# Minibinder variants against a PTS EIIA type-2 domain-containing protein

The target is a PTS EIIA type-2 domain-containing protein from Planctomycetota.

Target sequence: MVTFELSTILHLGLIKVPLEGTTKREAIDELCNLLCSTDVIGDPDNFRRTVWDREGQRSTGIGEGLAIPHGKCAGVREITMAIGLPQEPIEFDSIDGRPVKMIVLLASPANRIADHIQALGRISKFMADPVIRERAFDSPNAESLYELLAGLDSATRS

Starting minibinder: QTNLRIYNFLMYEMREALKEAIKEFKEHNEDFDKEEFERSLKAMMAMMKELRKLEESPDKDDREEFERAFEEFFRKFSAAVERLMRELAEKENQ

The two are predicted to dock like this:
């Protein structure tokens, strides 16, 4: 069976701790800029528009401090993600009314529907564990967060 | 450990992804094997309806069954969508 491995789309250079942005708009745009600085995003304007169109339908703040804004669109060459921890919790209109402490921006090619859904599921499942979630939120820098997240695939296999 | 909010989020995303897949197939090829495609869609829609009934039930046993049923559906959904997208890509590259 296909099991999506988070480590295959996790890159230290795409993790920002802390984010400079202090609002939902600023934080999502900051992560979009980070992804758009790579060759994976071939059409930056379209990607930014897709992300904001999706966020406008229904907040991706899924609760317990996590948000997963995302864009599945033409011009994205491979599934990839950018991750940020804000300096202070950000109001996100989350489903549970709580502010967000971690934002994962997922970019997916238009034709990779199954992979897109699997990535969203994998990210959500890891963050459902309160111990893992709090360790992620408390990460002091990008390298610490990277090592925590990269180790999750190995730990879940054990 | 599953969080009901996470399941609702993923159900929403799968439903939206299914709508997009249906739209793409209808626009893409009238000669595509509609019968198999329609059966797959009906099965996925039926499972989503059953999952919603379990989620909304006040019975604690149904809530536990919801988690098991959701995980099974999630596997089936991804595999079915992957198969359909592969079949579409093959017809385009003939």
């Amino acid at each position: 069976m296909v099991t999506f491995e988070l480590s295959t789309i996790l890159h230290l250079g795409l993790i920002k701790v802390p984010l400079e942005g202090t609002t939902k708009r600023e934080a999502i745009d900051e992560l979009c800029n980070l992804l758009c600085s790579t060759d994976v995003i071939g059409d930056p304007d379209n990607f930014r528009r897709t992300v904001w169109d999706r966020e406008g339908q229904r907040s991706t703040g899924i609760g317990e401090g996590l948000a997963i804004p995302h864009g599945k669109c033409a011009g994205v060459r491979e599934i990839t993600m950018a991750i940020g921890l804000p300096q202070e919790p950000i109001e996100f209109d989350s489903i549970d009314g709580r502010p967000v402490k971690m934002i994962v921006l997922l970019a997916s090619p238009a034709n990779r529907i199954a992979d897109h859904i699997q990535a969203l599921g994998r990210i959500s499942k890891f963050m459902a564990d309160p111990v893992i979630r709090e360790r992620a939120f408390d990460s002091p820098n990008a390298e610490s967060l990277y090592e925590l997240l990269a180790g999750l695939d190995s730990a879940t296999r054990s | 450990q599953t969080n009901l909010r996470i399941y609702n989020f993923l159900m929403y995303e799968m439903r939206e992804a299914l709508k997009e897949a249906i739209k793409e197939f209808k626009e893409h090829n009238e000669d595509f094997d509609k019968e198999e495609f329609e059966r797959s869609l009906k099965a996925m829609m039926a499972m989503m309806k059953e999952l919603r009934k379990l989620e909304e039930s006040p019975d604690k046993d149904d809530r536990e069954e919801f988690e098991r049923a959701f995980e099974e559906f999630f596997r089936k959904f991804s595999a079915a969508v992957e198969r359909l997208m592969r079949e579409l890509a093959e017809k385009e590259n003939q």

All structures and binding outcomes here come from computation, and none has been measured.

## Y12→D / V81→I

Predicted affinity decreases from that of the starting design. In the binder's first helix, Y12 lies against target R54 and R58 and hydrogen-bonds to Q57, whereas the short aspartate only grazes R58. In the third helix, I81 adds target A114 to the contact with I113. The lost tyrosine contacts may outweigh that gain, though binder R5 also loses its salt bridge to target E64.

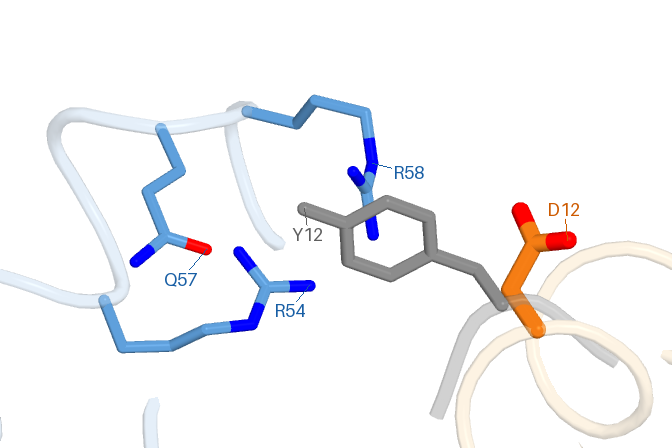
Y12→D beside target R54, Q57 and R58, with the old side chain gray, the new one orange and target residues blue. The close-ups each come from a single predicted structure, whose polar contacts are dashed; only those that persist from model to model count as bonds in the text.

## E71→F / F74→L

The variant scores level with the starting design, which is kept. Both edits lie in the third helix. F71 replaces a salt bridge to target K125 with packing against G121 and K125, while the smaller L74 holds target I117 but lets go of Q118. New packing may offset the losses.

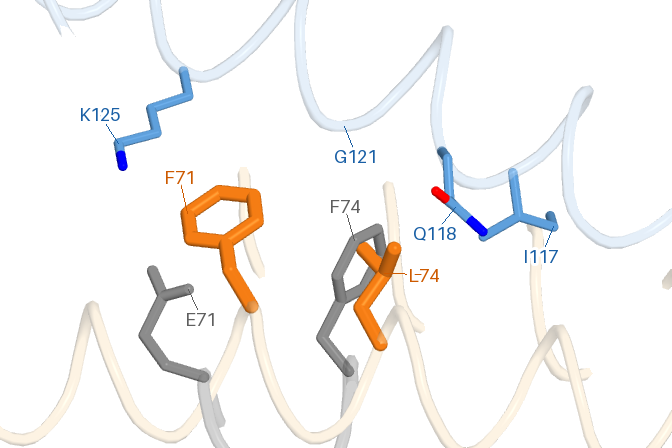
E71→F and F74→L with target I117, Q118, G121 and K125.

## F74→L / E82→H

The modelled interface deteriorates sharply. L74 keeps neither of the phenylalanine's contacts with target I117 and Q118, and H82 gives up the glutamate's contact with A114. Binder M85 also leaves target I113. Since F74→L is tolerated alongside E71→F, its effect may depend on what else holds the third helix.

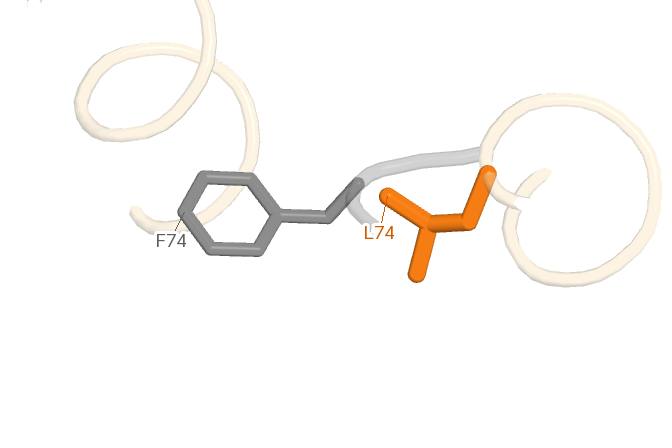
F74→L, with the old binder laid onto the new pose and no target residue near enough to draw.

## L10→F / M14→Q

This pair scores far below the starting design. Binder L10 normally rests on target L120 and G121, and M14 on I117, but the variant cannot be placed on the target with confidence. A bulky ring and a polar amide may fit this nonpolar stretch poorly, though no reliable contacts are available to test that.

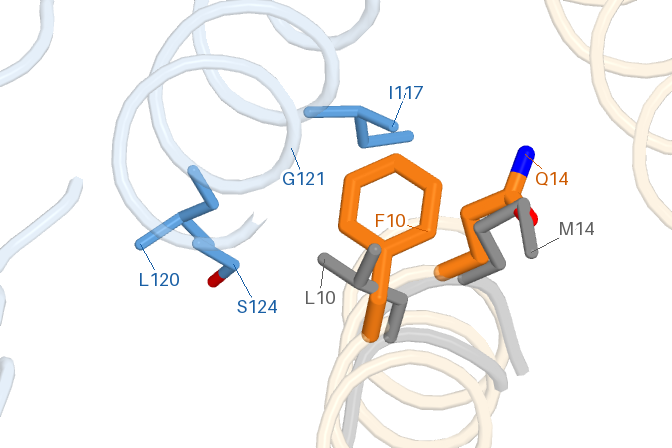
L10→F and M14→Q near target I117, L120, G121 and S124.

## L10→V / E71→D

Predicted affinity decreases. Both side chains become shorter: V10 only brushes target I117 and G121, where leucine sits against L120 and G121, and D71 loses the salt bridge to target K125. The binder shifts, pulling its F74 off target I117 and Q118. Reach probably matters at one or both positions.

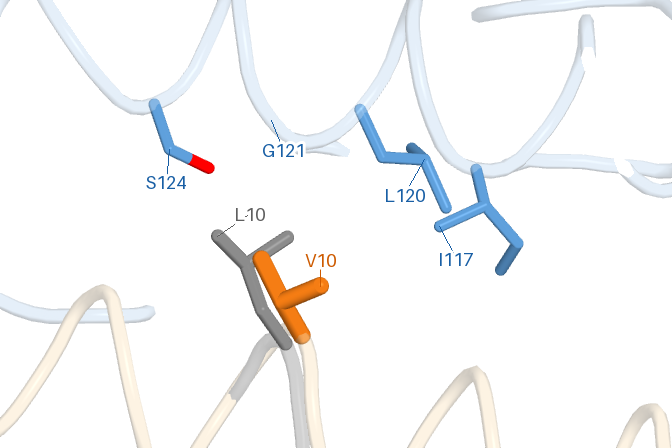
L10→V with target I117, L120, G121 and S124.

## M14→V / E20→D

The result is a large decrease in predicted affinity. V14 hardly reaches target I117, which methionine packs against, while D20 preserves the salt bridge to target K72. Binder M85 loses target I113 as well. Thinner hydrophobic coverage could contribute, but these modest changes do not fully explain so large a decline.

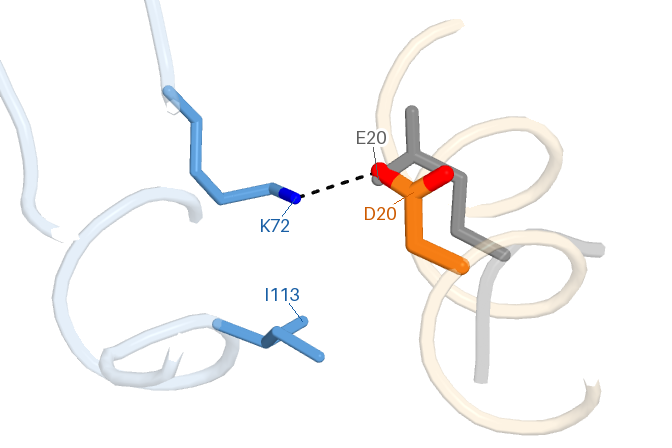
E20→D beside target K72 and I113.

## A21→Y / E82→F

The variant scores far below the starting design. Y21 packs against target I113, which alanine scarcely touches, but F82 loses the contact with target A114 and binder M85 comes off I113. The tyrosine may displace the methionine, or an aromatic ring may suit position 82 poorly.

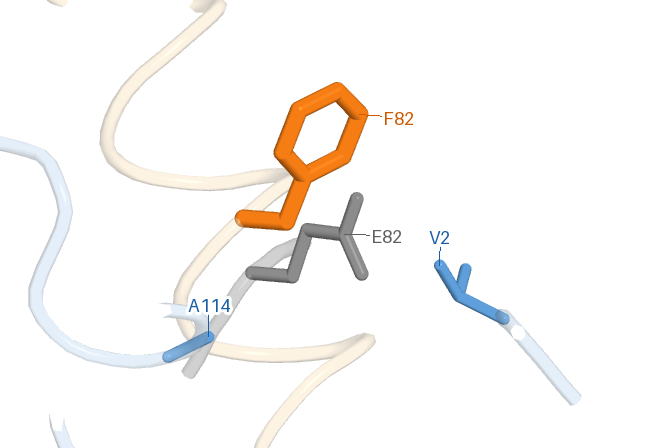
E82→F with target V2 and A114.

## I6→A / E13→D

The modelled interface deteriorates severely, leaving no dependable pose. In the starting design, I6 covers target S124 and A128. E13 forms a salt bridge with target R54, hydrogen-bonds to H70 and leans on L120. Shortening both may loosen the first helix at two points, but their effects cannot be separated.

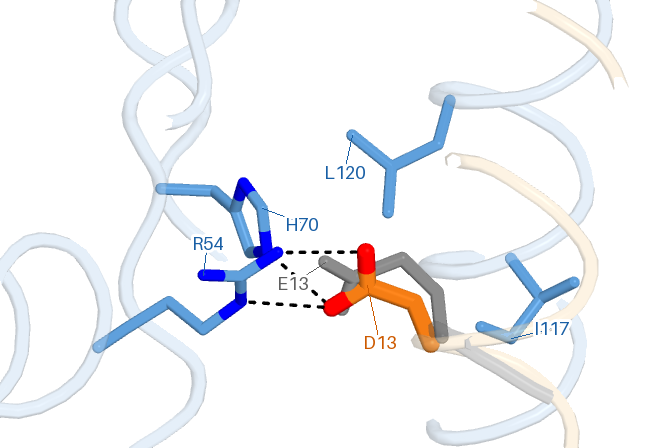
E13→D near target R54, H70, I117 and L120.

## Y12→K / V81→M

Predicted affinity decreases steeply. K12 trades the tyrosine's contacts with target R54, Q57 and R58 for a glancing touch on R58, and plausibly suffers repulsion from the two arginines. M81 reaches both target I113 and A114. Elsewhere, binder F9 loses target I68 and L120, and binder R5 loses its salt bridge.

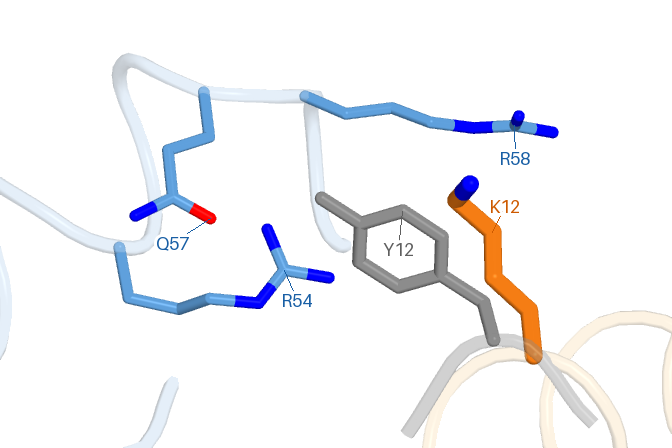
Y12→K beside target R54, Q57 and R58.

## R5→L / M14→F

This variant scores below the starting design. Binder R5 pairs with target E64 and lies along I95 and D96, whereas leucine has no charge to offer and only skims the surface. F14 retains the contact with target I117, but the pose shifts and binder F74 loses I117 and Q118. Either edit could drive the movement.

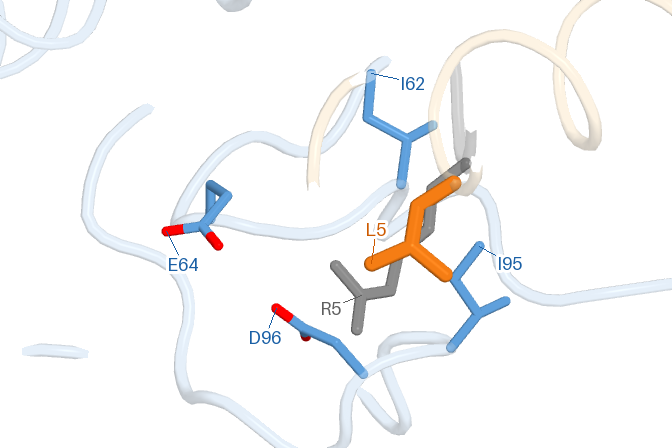
R5→L with target I62, E64, I95 and D96.

## E71→F / M85→K

The modelled interface deteriorates greatly. F71 again exchanges the salt bridge to target K125 for packing. K85 makes no lasting contact where methionine rests on target N111 and I113. E71→F is tolerated in an earlier pairing, so suspicion falls on the charge placed beside hydrophobic I113.

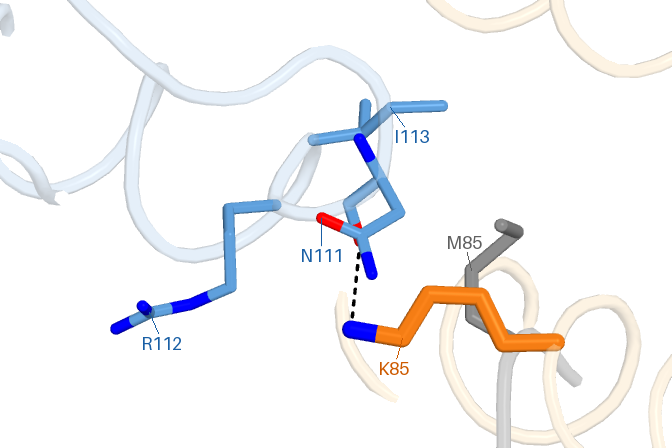
M85→K near target N111, R112 and I113.

## F9→R / E20→S

Predicted affinity decreases drastically, and the binder's placement becomes uncertain. F9 normally nestles among target I62, I68, H70 and L120, while E20 forms a salt bridge with target K72. Putting a charge into that largely hydrophobic pocket is probably costly, and serine cannot supply the ion pair.

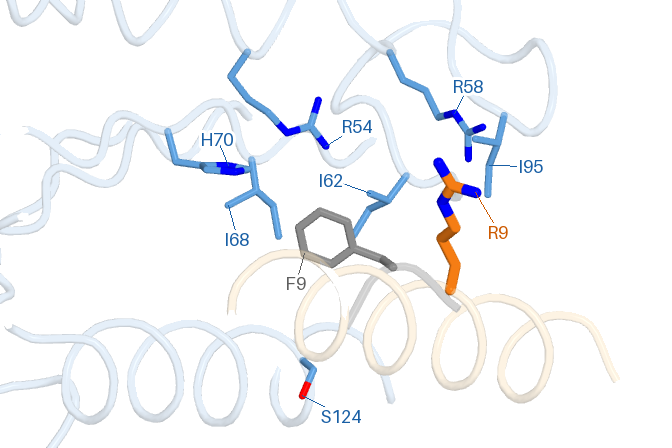
F9→R among target R54, R58, I62, I68, H70, I95 and S124.

## S78→V / E82→K

The modelled interface improves, making this the best design so far, and both edits carry forward. V78 gives up serine's hydrogen bond to target Q118 but still packs against it. K82 keeps the contact with target A114 and adds a salt bridge to D115. Replacing a negative charge with a positive one beside that aspartate is a plausible reason, although valine may also contribute.

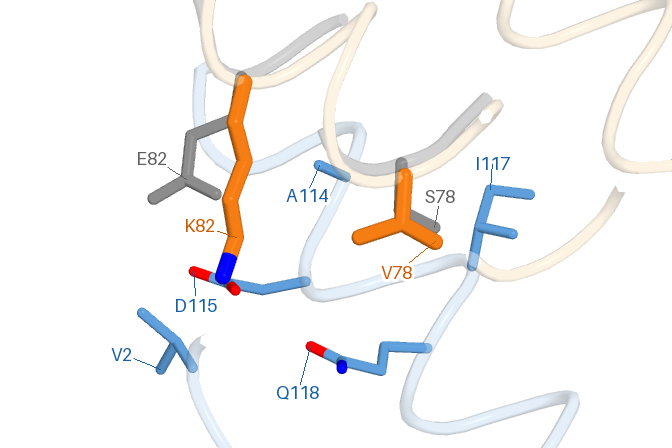
S78→V and E82→K with target V2, A114, D115, I117 and Q118.

## I6→G / E16→G

Predicted affinity is essentially unchanged from the best design so far, and neither edit is kept. G6 loses isoleucine's packing on target S124 and A128, barely reaching S124, while position 16 has no stable contact before or after. The I6 side chain thus appears dispensable here, which argues against blaming it alone for the I6→A / E13→D result.

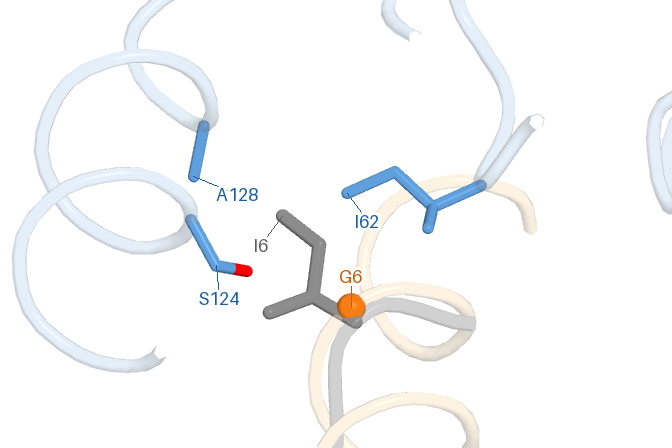
I6→G near target I62, S124 and A128.

## F9→Y / E13→D

The variant scores below the best design so far. Y9 stays in the pocket and gains hydrogen bonds to target H70 and the I68 backbone, but loses L120. D13 keeps the salt bridge to target R54 and the hydrogen bond to H70, though it no longer packs against H70. The new bonds may not repay the lost packing and the cost of burying a hydroxyl.

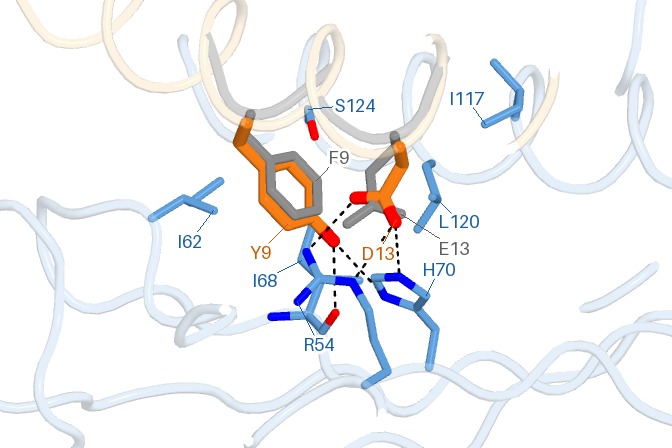
F9→Y and E13→D with target R54, I62, I68, H70 and L120.

## N8→D / Y12→Q

Predicted affinity increases, and both edits join the best design so far. Q12 gives up target R54 and Q57 but stays against R58 and hydrogen-bonds to it, a hold that neither aspartate nor lysine achieves. Like N8, D8 has no steady contact, though its charge may complement the target's arginines.

Binder N3 now engages target E64 and the I62 backbone, while binder R5 loses its salt bridge and F9 loses target I68 and L120. Those same losses accompany Y12→K / V81→M, so they do not decide the outcome alone.

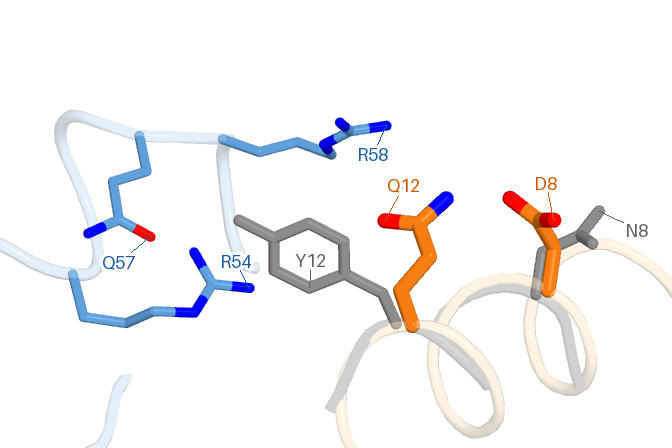
N8→D and Y12→Q beside target R54, Q57 and R58.

## Q12→Y / V81→A

The modelled interface deteriorates relative to the best design so far. Y12 recovers its original contacts, and binder D8 gains a salt bridge to target R58, but binder N3 loses target I62 and E64. A81 touches only target A114, where valine also covers I113. The cost could come from either end of the interface.

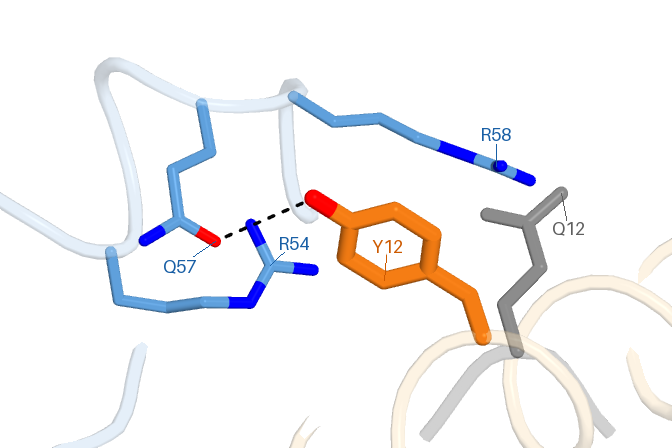
Q12→Y with target R54, Q57 and R58.

## R5→G / M85→D

This pair scores far below the best design so far. G5 loses arginine's packing along target I95 and D96, and binder N3 loses its contacts too. D85 stays against target I113, adds R112 and hydrogen-bonds to the I113 and A114 backbone. Those bonds may not compensate for burying a charge, and glycine may also loosen the first helix.

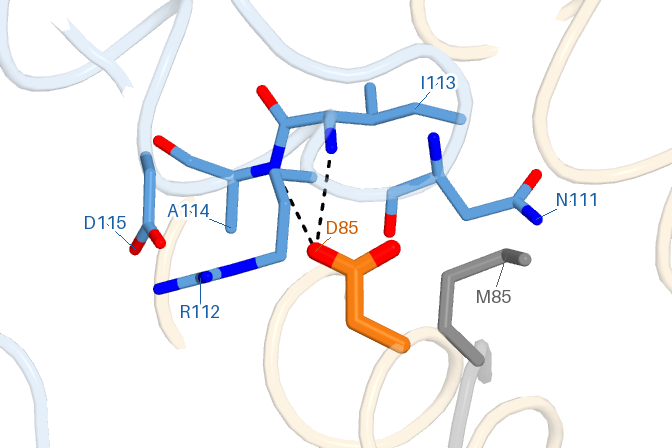
M85→D near target N111, R112, I113, A114 and D115.

## Final design

The best design overall carries N8→D / Y12→Q / S78→V / E82→K. It scores far above the starting design, with a confidently predicted interface.

Final sequence: QTNLRIYDFLMQEMREALKEAIKEFKEHNEDFDKEEFERSLKAMMAMMKELRKLEESPDKDDREEFERAFEEFFRKFVAAVKRLMRELAEKENQ

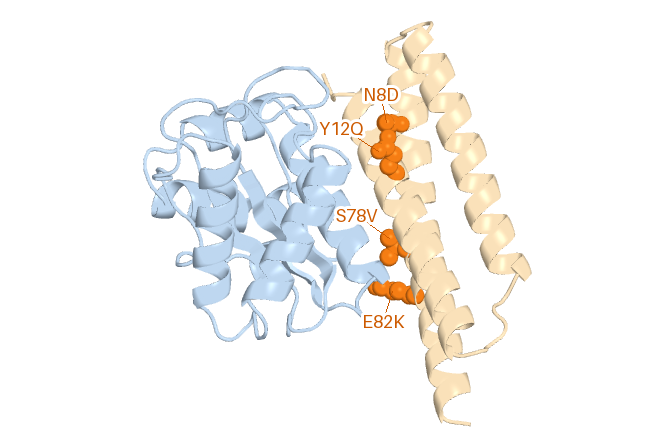
The final complex, with the target pale blue, the binder pale orange and side chains that differ from the start as orange spheres.

## What the target favors

The predictions favor a hydrophobic core shared by the binder's first and third helices, though every variant pairs two edits and single-residue preferences remain inferences. Binder F9 sits against target I62 and H70, L10 against L120 and G121, and F74 against I117 and Q118. Nonpolar V78, V81 and M85 cover the region around target I113 and A114.

Around that core, the models favor polar side chains that reach a partner. Binder E13 pairs with target R54 and H70, E20 with K72, and K82 with D115, while Q12, introduced together with D8, hydrogen-bonds to R58. Binder R5 is best left along target I95 and D96. Positions 6 and 16 appear permissive, and E71's salt bridge to target K125 seems replaceable by packing.

The predictions discourage charges at binder positions 9 and 85, aspartate or lysine at 12, and aromatic rings at 82. Replacing L10 or M14, or shortening E13, also accompanies lower predicted affinity. Extra hydrogen bonds alone are no guarantee of a better modelled interface.